# Fitting a minibinder to a bacterial universal stress protein

This site on a bacterial universal stress protein mixes oily and charged chemistry. A loop and the neighboring helix present leucines and an isoleucine, with glutamates and arginines close by. A binder has to cover the hydrophobic side chains without stranding charges away from water or a partner.

Target sequence: MQKILVAHDGSKSSDKALKKAVELAINFNASLTVLAVIPELYLTELTDIDRNRIFEALSRETTEAMEKIRKSLSGKSIEVKTLIRQGDPAEKILETAQKMKADLIVTGSHGRHGTKKFLLGSVSSKIVDYSKCPVLVVK

Starting binder, a helical minibinder of 63 residues: MTEKEYKQSASILIRLFKYLAKKGDDADLIDLVANLIEKLSSKFKPDKEDYKEVKEIIKKYKK

The predicted pose of the binder on its target:
């Protein structure tokens, strides 16, 4: 096991996934890629100017979050990379895993609204269904 | 807008609002985001916890 991809969206579930991915990367002496995906807004009445302002602010927030992660891991003996993509989270996670030839995808289960607490979120469910490499869902 | 699209958009806007409020940055952008959260909540019934958070945001920054 040489290349681990972990998806991180700032949720508590994704924080747990990150912790487990770091543990695995250390134990296997694997590289860790931390991927954040800035999802699309489904608001059709925004002007292009306002949409760009919102996206730019989301990009700043995400960049700061990724830098905090890099700094928190700098004292550990693992190779860590951070990536930021825009689009559908499941699609971008699967695409990144394929391009980097990831040996493992680590993802959180996400909170589930309106269902039993044992259901996977829509992002993690799609990753499990379509991934060509092993997937670890961290609860 | 589907329920999935609503939850994604609401989650993004709430996350962004909290970030902007903490930075104390760009009041016009804070107002824009707060108005979008309010508009979104008027079109869809969020689950109880999301709705409570949306209402608190609107009370703080919408006058």
């Amino acid at each position: 096991m040489q290349k681990i991809l972990v998806a991180h969206d700032g949720s508590k579930s994704s924080d747990k996934a990150l912790k487990k991915a770091v543990e695995l990367a250390i134990n296997f002496n694997a590289s860790l890629t931390v991927l954040a995906v800035i999802p699309e807004l489904y608001l059709t009445e925004l002007t292009d100017i306002d949409r760009n302002r919102i996206f730019e602010a989301l990009s700043r927030e995400t960049t700061e979050a990724m830098e905090k992660i890099r700094k928190s891991l700098s004292g550990k003996s693992i190779e860590v990379k951070t990536l930021i993509r825009q689009g559908d989270p499941a699609e971008k996670i699967l695409e990144t895993a394929q391009k980097m030839k990831a040996d493992l995808i680590v993802t959180g289960s996400h909170g589930r609204h309106g269902t039993k607490k044992f259901l996977l979120g829509s992002v993690s469910s799609k990753i499990v269904d379509y991934s060509k490499c092993p997937v670890l869902v961290v609860k | 807008m589907t329920e999935k699209e609503y939850k994604q958009s609401a989650s993004i806007l709430i996350r962004l609002f909290k970030y902007l409020a903490k930075k104390g940055d760009d009041a016009d952008l804070i107002d824009l985001v707060a108005n979008l959260i309010e508009k979104l909540s008027s079109k869809f019934k969020p689950d109880k916890e999301d709705y409570k958070e949306v209402k608190e945001i609107i009370k703080k920054y919408k006058k």

All structures and binding effects here are inferred by computation, not observed in experiments. Each design makes substitutions in the current lead, initially the starting binder. Residues belong to the binder unless assigned to the target.

## The first helix and the target's helical face

Q: Leu16 rests on target Ile54, Ala57 and Leu58, while Lys43 grazes target Glu45. Does Leu16→Asp with Lys43→Arg enhance predicted affinity?

A: No, it is greatly diminished, and no reliable pose emerges. The likely cause is the cost of burying aspartate's charge against a hydrophobic patch.

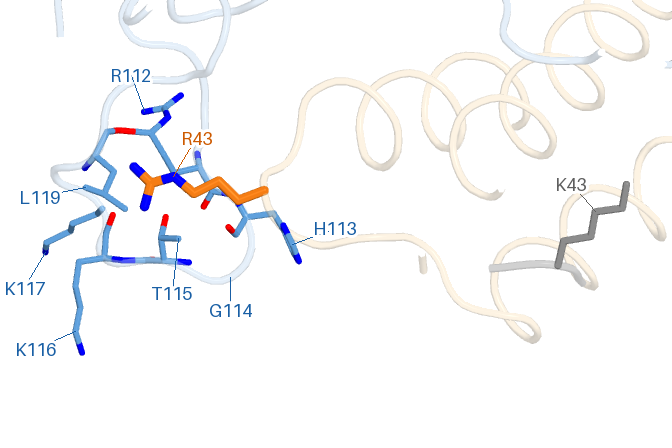
Lys43→Arg, overlaid on the earlier pose near target Arg112 to Lys117, with the old side chain gray, the new one orange and target residues blue. Each close-up shows one of several predicted models, with close polar atoms joined by dashes; the text follows the consensus of the predictions, so the two can differ.

Q: Tyr19 lies across target Arg60, Glu61 and Glu64, hydrogen-bonding to the last, and loop residue Asp47 touches target His113. What do Tyr19→Arg and Asp47→Asn do to binding?

A: Predicted binding weakens. Arg19 forms a salt bridge with target Glu61 but gives up the ring's broader coverage, which may matter more. Asn47 has no steady contact.

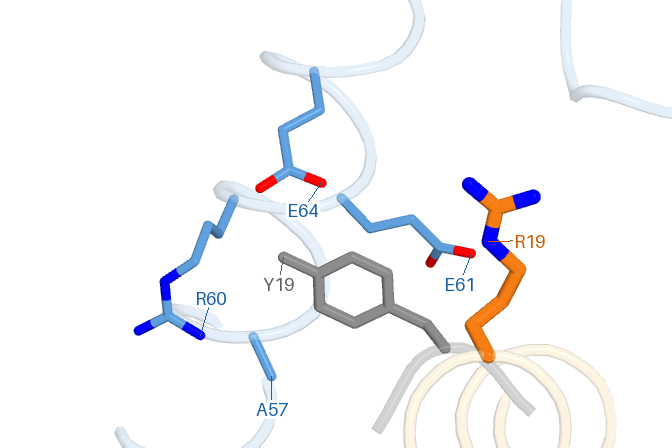
Tyr19→Arg beside target Ala57, Arg60, Glu61 and Glu64.

Q: Glu5 touches target Tyr42, and Gln8 meets target Pro39 and the Glu40 backbone. Before I order Glu5→Arg, Gln8→Glu and Tyr19→Phe, do they hurt?

A: No, they are predicted to be essentially neutral. Arg5 keeps its contact and Glu8 loses both. Phe19 covers the same three residues as tyrosine, suggesting that the ring matters more than the hydroxyl.

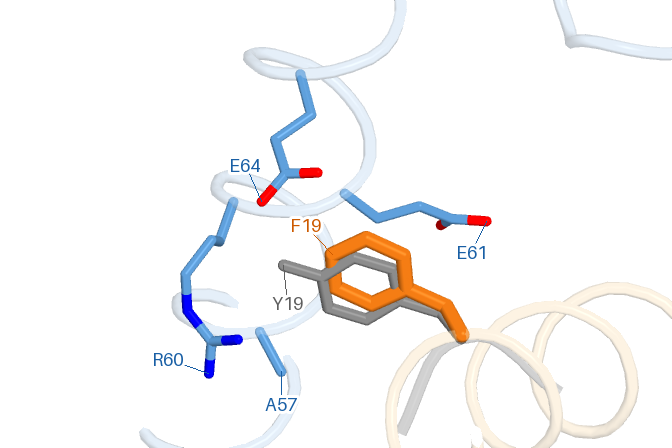
Tyr19→Phe beside target Arg60, Glu61 and Glu64.

Q: Does Glu5→Gln, against target Tyr42, enhance affinity when paired with Ile58→Tyr, off the interface in the third helix?

A: No, predicted affinity is comparable. Gln5 still meets the tyrosine, a contact that apparently needs no charge, and Tyr58 stays uninvolved.

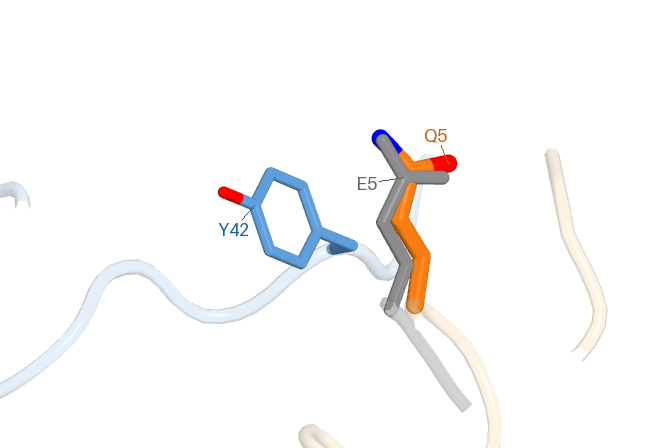
Glu5→Gln beside target Tyr42.

Q: Glu3 has no steady partner, Glu5 meets target Tyr42, and Leu13 sits against target Leu41. What follows from Glu3→Arg, Glu5→Ala and Leu13→Gln?

A: Modelled binding becomes much weaker, with no dependable pose. A polar amide against the target's leucine is a plausible cause, though the other substitutions may contribute.

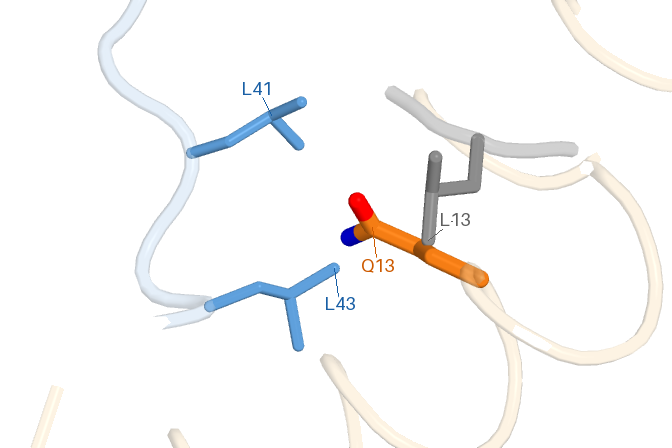
Leu13→Gln, overlaid on the earlier pose near target Leu41 and Leu43.

Q: Met1 also leans on target Tyr42. Would Met1→Leu hurt, together with Leu13→Phe by target Leu41 and Tyr19→Phe on the target helix?

A: Yes, predicted binding suffers. Leu1 and Phe19 keep their packing, and Phe13 adds target Leu43 and Ile54, but Glu5 and Gln8 lose their contacts. The bulkier residue at 13 may nudge the helix away from the loop.

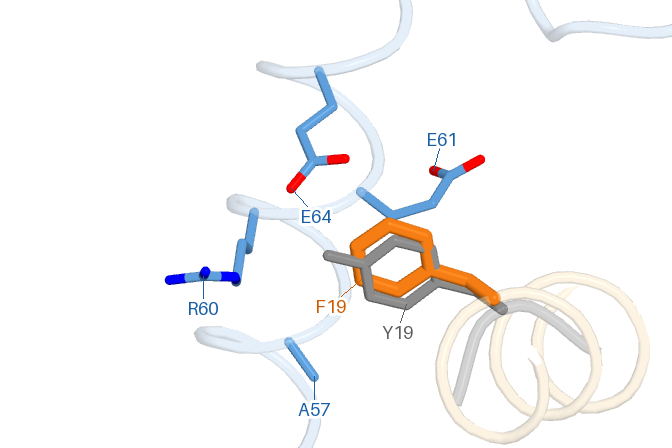
Tyr19→Phe with target Ala57, Arg60, Glu61 and Glu64.

## The second helix and its flanks

Q: Leu29, in the second helix, lies against target Arg53, and Asp47 touches target His113. Do Leu29→Glu and Asp47→Phe improve on the current lead?

A: No, computed affinity is similar. Glu29 pairs with target Arg60, while Phe47 finds no lasting partner. The new salt bridge may simply offset lost packing.

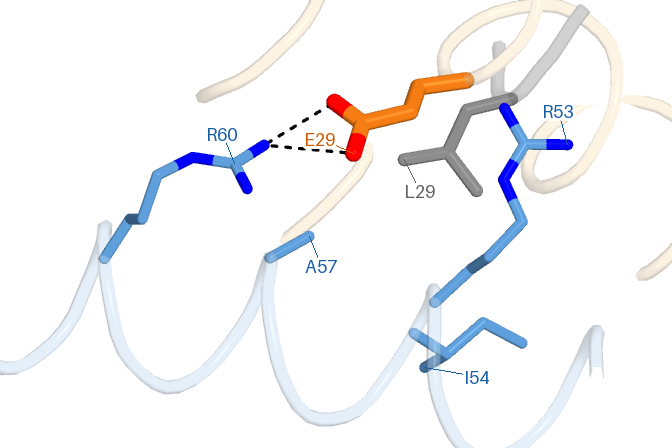
Leu29→Glu near target Arg53, Ile54, Ala57 and Arg60.

Q: Lys23 forms a salt bridge with target Glu64, and Leu36 contacts target Leu43 and Leu46. How do Lys23→Ala and Leu36→Tyr affect binding?

A: Predicted binding is about the same. Tyr36 keeps both contacts and hydrogen-bonds to the target backbone at Tyr42 and Thr44, perhaps compensating for the missing salt bridge.

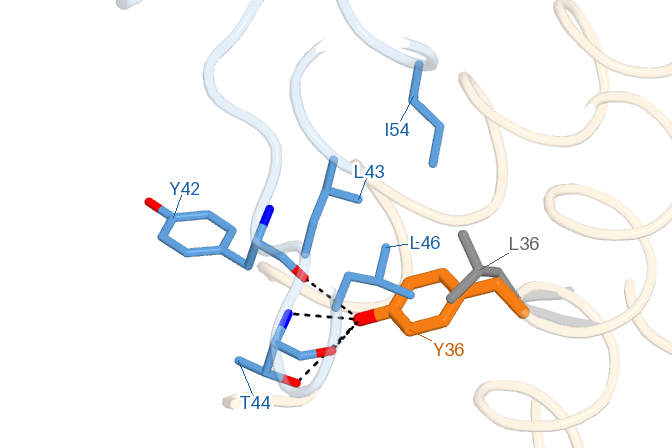
Leu36→Tyr among target Tyr42, Leu43, Thr44 and Leu46.

Q: Tyr19 covers the target helix, loop residue Asp26 pairs with target Arg53, and Leu40 brushes target Leu43. Is there harm in ordering Tyr19→Lys, Asp26→Gln and Leu40→Phe?

A: Yes, binding is expected to suffer. Phe40 settles against the leucine, but Lys19 contacts only target Glu61 and Gln26 cannot keep the salt bridge. Either loss could outweigh the gain.

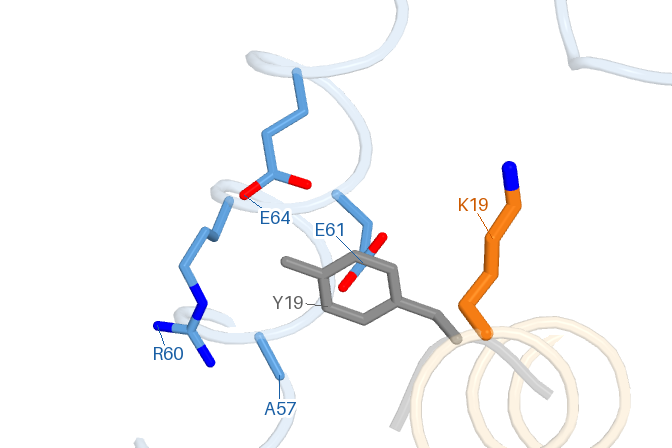
Tyr19→Lys near target Arg60, Glu61 and Glu64.

## The hydrophobic middle of the site

Q: Ser9 hydrogen-bonds to the backbone of target Tyr42, Ile12 nestles among target Pro39, Leu41 and Leu58, and Asp28 skims target Arg53. Do Ser9→Arg, Ile12→Thr and Asp28→Pro enhance affinity?

A: No, predicted affinity is diminished. Arg9 keeps the hydrogen bond and adds target Leu41, but Met1 and Glu5 leave target Tyr42. Thr12 holds a hydroxyl among the same oily neighbors and Pro28 may disturb the second helix, so the cause is uncertain.

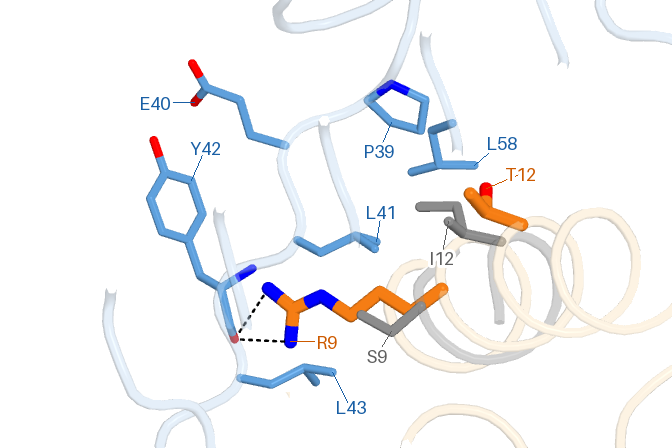
Ile12→Thr and Ser9→Arg beside target Pro39 to Leu43 and Leu58.

Q: Lys4 just reaches target Ser122, Ile12 sits in the hydrophobic cluster, and Tyr19 spans the target helix. What comes of Lys4→Tyr, Ile12→Arg and Tyr19→Leu?

A: Computed binding becomes far weaker, and the binder shifts. Tyr4 rests on the serine, but Arg12 retains only target Pro39 and Leu19 only target Glu61. The cluster probably accommodates a long, charged side chain poorly.

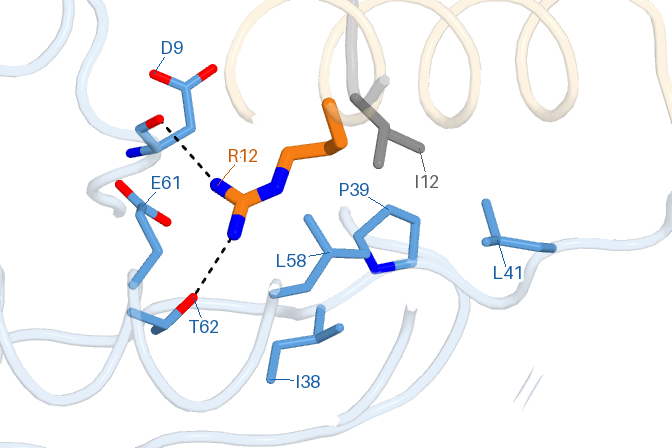
Ile12→Arg near target Pro39, Leu41 and Leu58.

Q: Gln8 holds target Pro39 and Glu40, Ile14 has no steady contact, and Leu16 covers target Ile54, Ala57 and Leu58. Would Gln8→Glu, Ile14→Tyr and Leu16→Val hurt?

A: No, they are predicted to help, and this design becomes the current lead. Val16 keeps target Ile54 and Leu58, while Leu20 picks up target Ala57 and Arg15 reaches target Leu58. Glu8 and Tyr14 hardly engage. The smaller valine may let its neighbors settle closer, although its effect is not isolated.

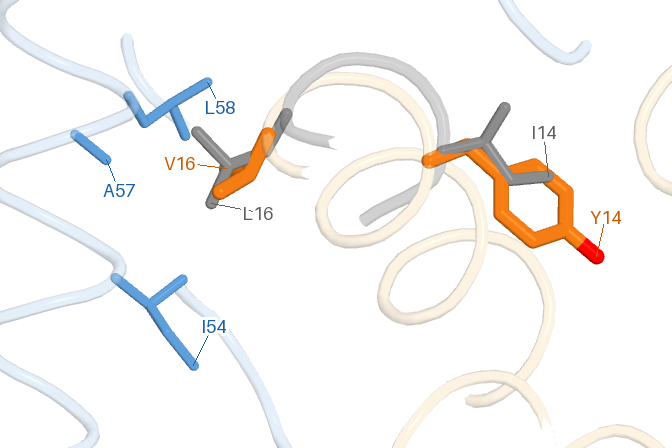
Leu16→Val and Ile14→Tyr with target Ile54, Ala57 and Leu58.

Q: Ser9 now touches target Leu43, and Lys39 pairs with target Glu45. Do Ser9→Glu and Lys39→Ser raise affinity?

A: No, modelled affinity is comparable. Glu9 stretches along target Leu41, Tyr42 and Leu43 and makes a backbone hydrogen bond, possibly balancing the salt bridge lost at 39.

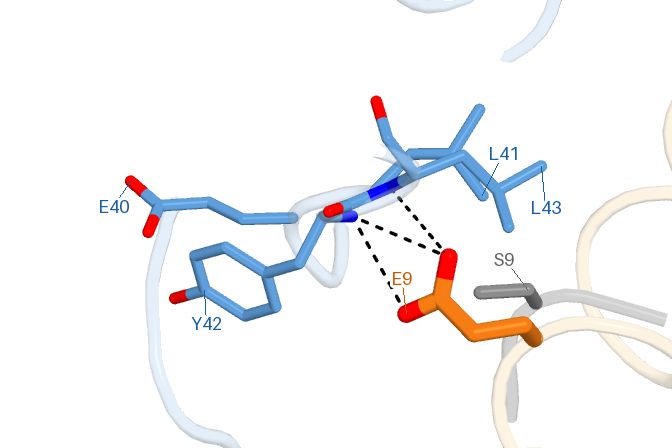
Ser9→Glu along target Glu40 to Leu43.

Q: Glu5 contacts target Tyr42, Lys7 target His113, and Val16 target Ile54 and Leu58. What is the effect of Glu5→Gln, Lys7→Glu and Val16→Leu?

A: Predicted binding weakens. Gln5 keeps its partner, and Leu16 reclaims target Ala57 as Leu20 loses it. That fits a preference for valine, but Glu7 also lets go of the histidine.

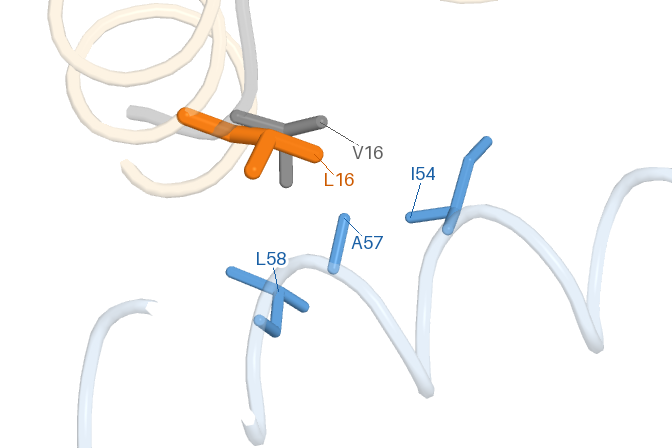
Val16→Leu against target Ile54, Ala57 and Leu58.

## The polar rim and the target loop

Q: Tyr19 lies over target Arg60, Glu61 and Glu64, and Asp28 now forms a salt bridge with target Arg53. Before I order Tyr19→Arg with Asp28→Pro, does the pair hurt?

A: Yes, predicted binding suffers badly, leaving no trustworthy pose. Losing both the ring and the salt bridge probably loosens the grip on the target helix.

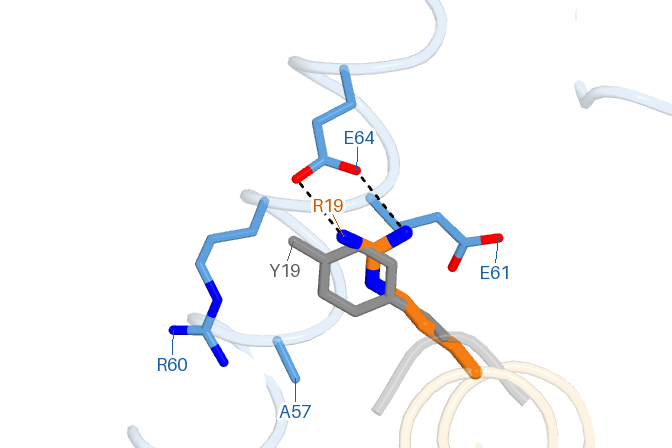
Tyr19→Arg with target Ala57, Arg60, Glu61 and Glu64.

Q: Arg15 contacts target Leu58 and Arg112, pairs with target Glu61 and hydrogen-bonds to target Thr62. Does Arg15→Tyr enhance affinity alongside Glu5→Tyr and Leu40→Phe, at positions touching target Tyr42 and Leu43 respectively?

A: No, predicted affinity falls sharply. Tyr5 only grazes its partner, while Phe40 adds target Glu45. Tyr15 hydrogen-bonds to target Glu61 but loses the charge pairing and the threonine bond, which seems the likeliest cost.

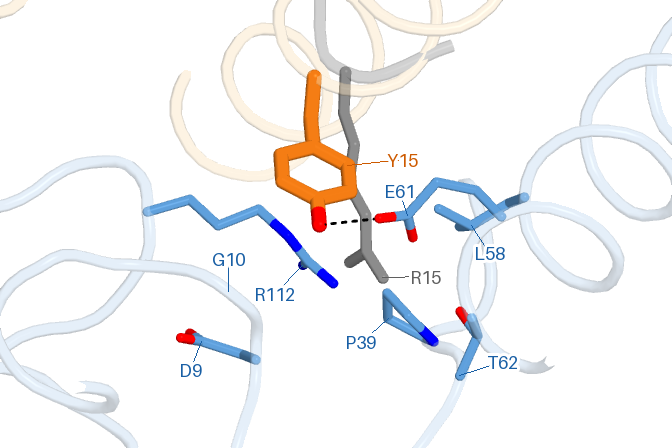
Arg15→Tyr among target Leu58, Glu61, Thr62 and Arg112.

Q: Glu3 makes no steady contact, and Ser9 sits against target Leu43. What do Glu3→Pro and Ser9→Arg do?

A: Predicted binding strengthens, and both join the current lead. Arg9 lies along target Leu41 and Leu43 and hydrogen-bonds to the backbone between them, while Tyr14 gains target His113. Arginine's long stem and polar tip appear to suit this loop, so its earlier setback may reflect Thr12 or Pro28. Pro3 could also contribute at the start of the helix.

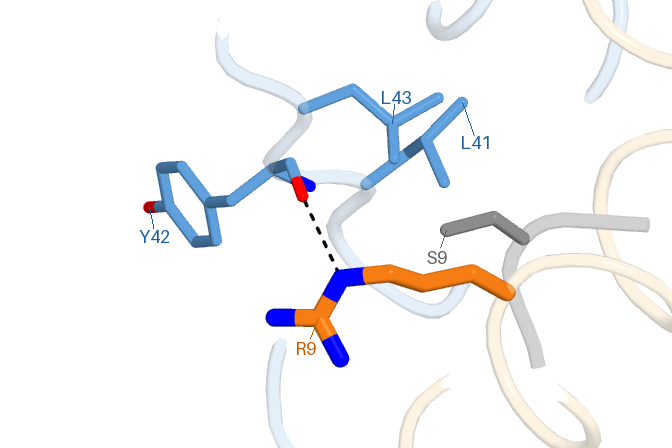
Ser9→Arg beside target Leu41, Tyr42 and Leu43.

Q: Tyr19 now covers target Ala57 too, while Asn35 has no steady partner. Would ordering Tyr19→Arg with Asn35→Arg cost binding?

A: Yes, the predicted loss is large. Arg19 pairs with target Glu64 and bonds to the backbone of target Ala57, yet the binder shifts and Leu20 loses its contact. Arg35 stays unengaged. A salt bridge seems a poor substitute for the ring.

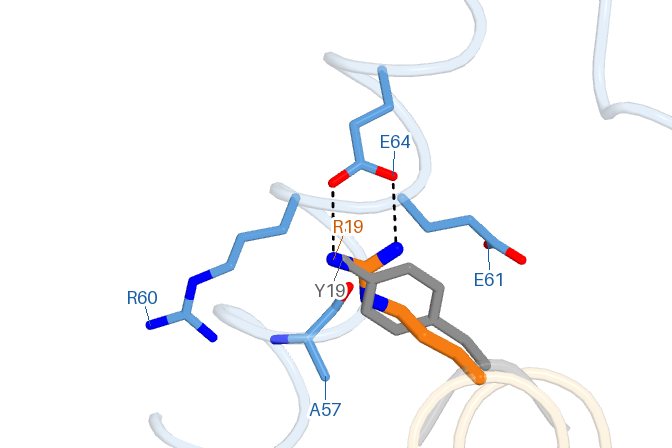
Tyr19→Arg near target Ala57, Arg60, Glu61 and Glu64.

Q: Arg15 engages target Glu61 and Thr62, and Asp28 pairs with target Arg53. Do Arg15→Lys and Asp28→Pro enhance affinity?

A: No, computed affinity is greatly diminished, and the pose moves. Lys15 keeps its salt bridge but not the threonine hydrogen bond, and Pro28 loses its partner. Charge alone may not suffice at 15, though proline could explain much of the drop.

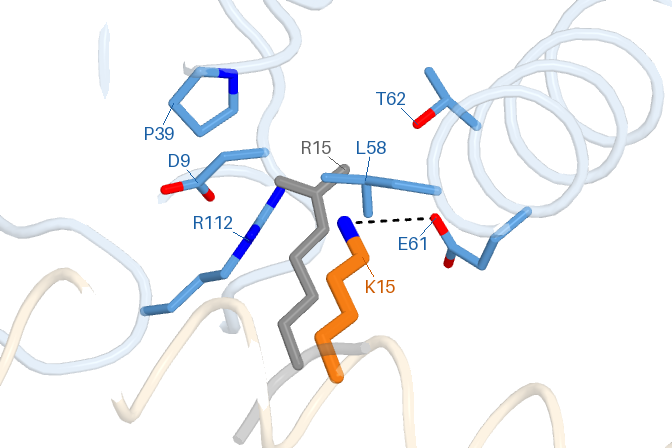
Arg15→Lys among target Leu58, Glu61, Thr62 and Arg112.

## The whole interface

The best design carries Glu3→Pro, Gln8→Glu, Ser9→Arg, Ile14→Tyr and Leu16→Val. It is predicted to bind far better than the starting binder, with a confidently modelled interface.

Final sequence: MTPKEYKERASILYRVFKYLAKKGDDADLIDLVANLIEKLSSKFKPDKEDYKEVKEIIKKYKK

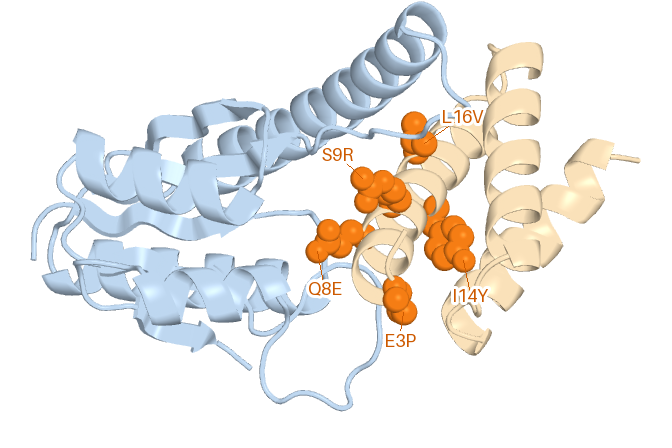
The final complex, with the target pale blue, the binder pale orange and substituted side chains as orange spheres.

The predictions favor a first helix with a compact hydrophobic center: Ile12, Leu13, Val16 and Leu20 against target Pro39, Leu41, Ile54, Ala57 and Leu58. Around it, they favor arginine at 9 along the target loop, arginine at 15 for target Glu61 and Thr62, and an aromatic ring at 19. Asp26 and Asp28 supply negative charge for target Arg53, while positions 29 and 36 appear more tolerant.

Because the substitutions come in groups, the warnings are inferences. The predictions argue against polar or charged side chains at 12, 13 and 16, extra bulk at 13, replacing Arg15, a nonaromatic residue at 19, and proline at 28.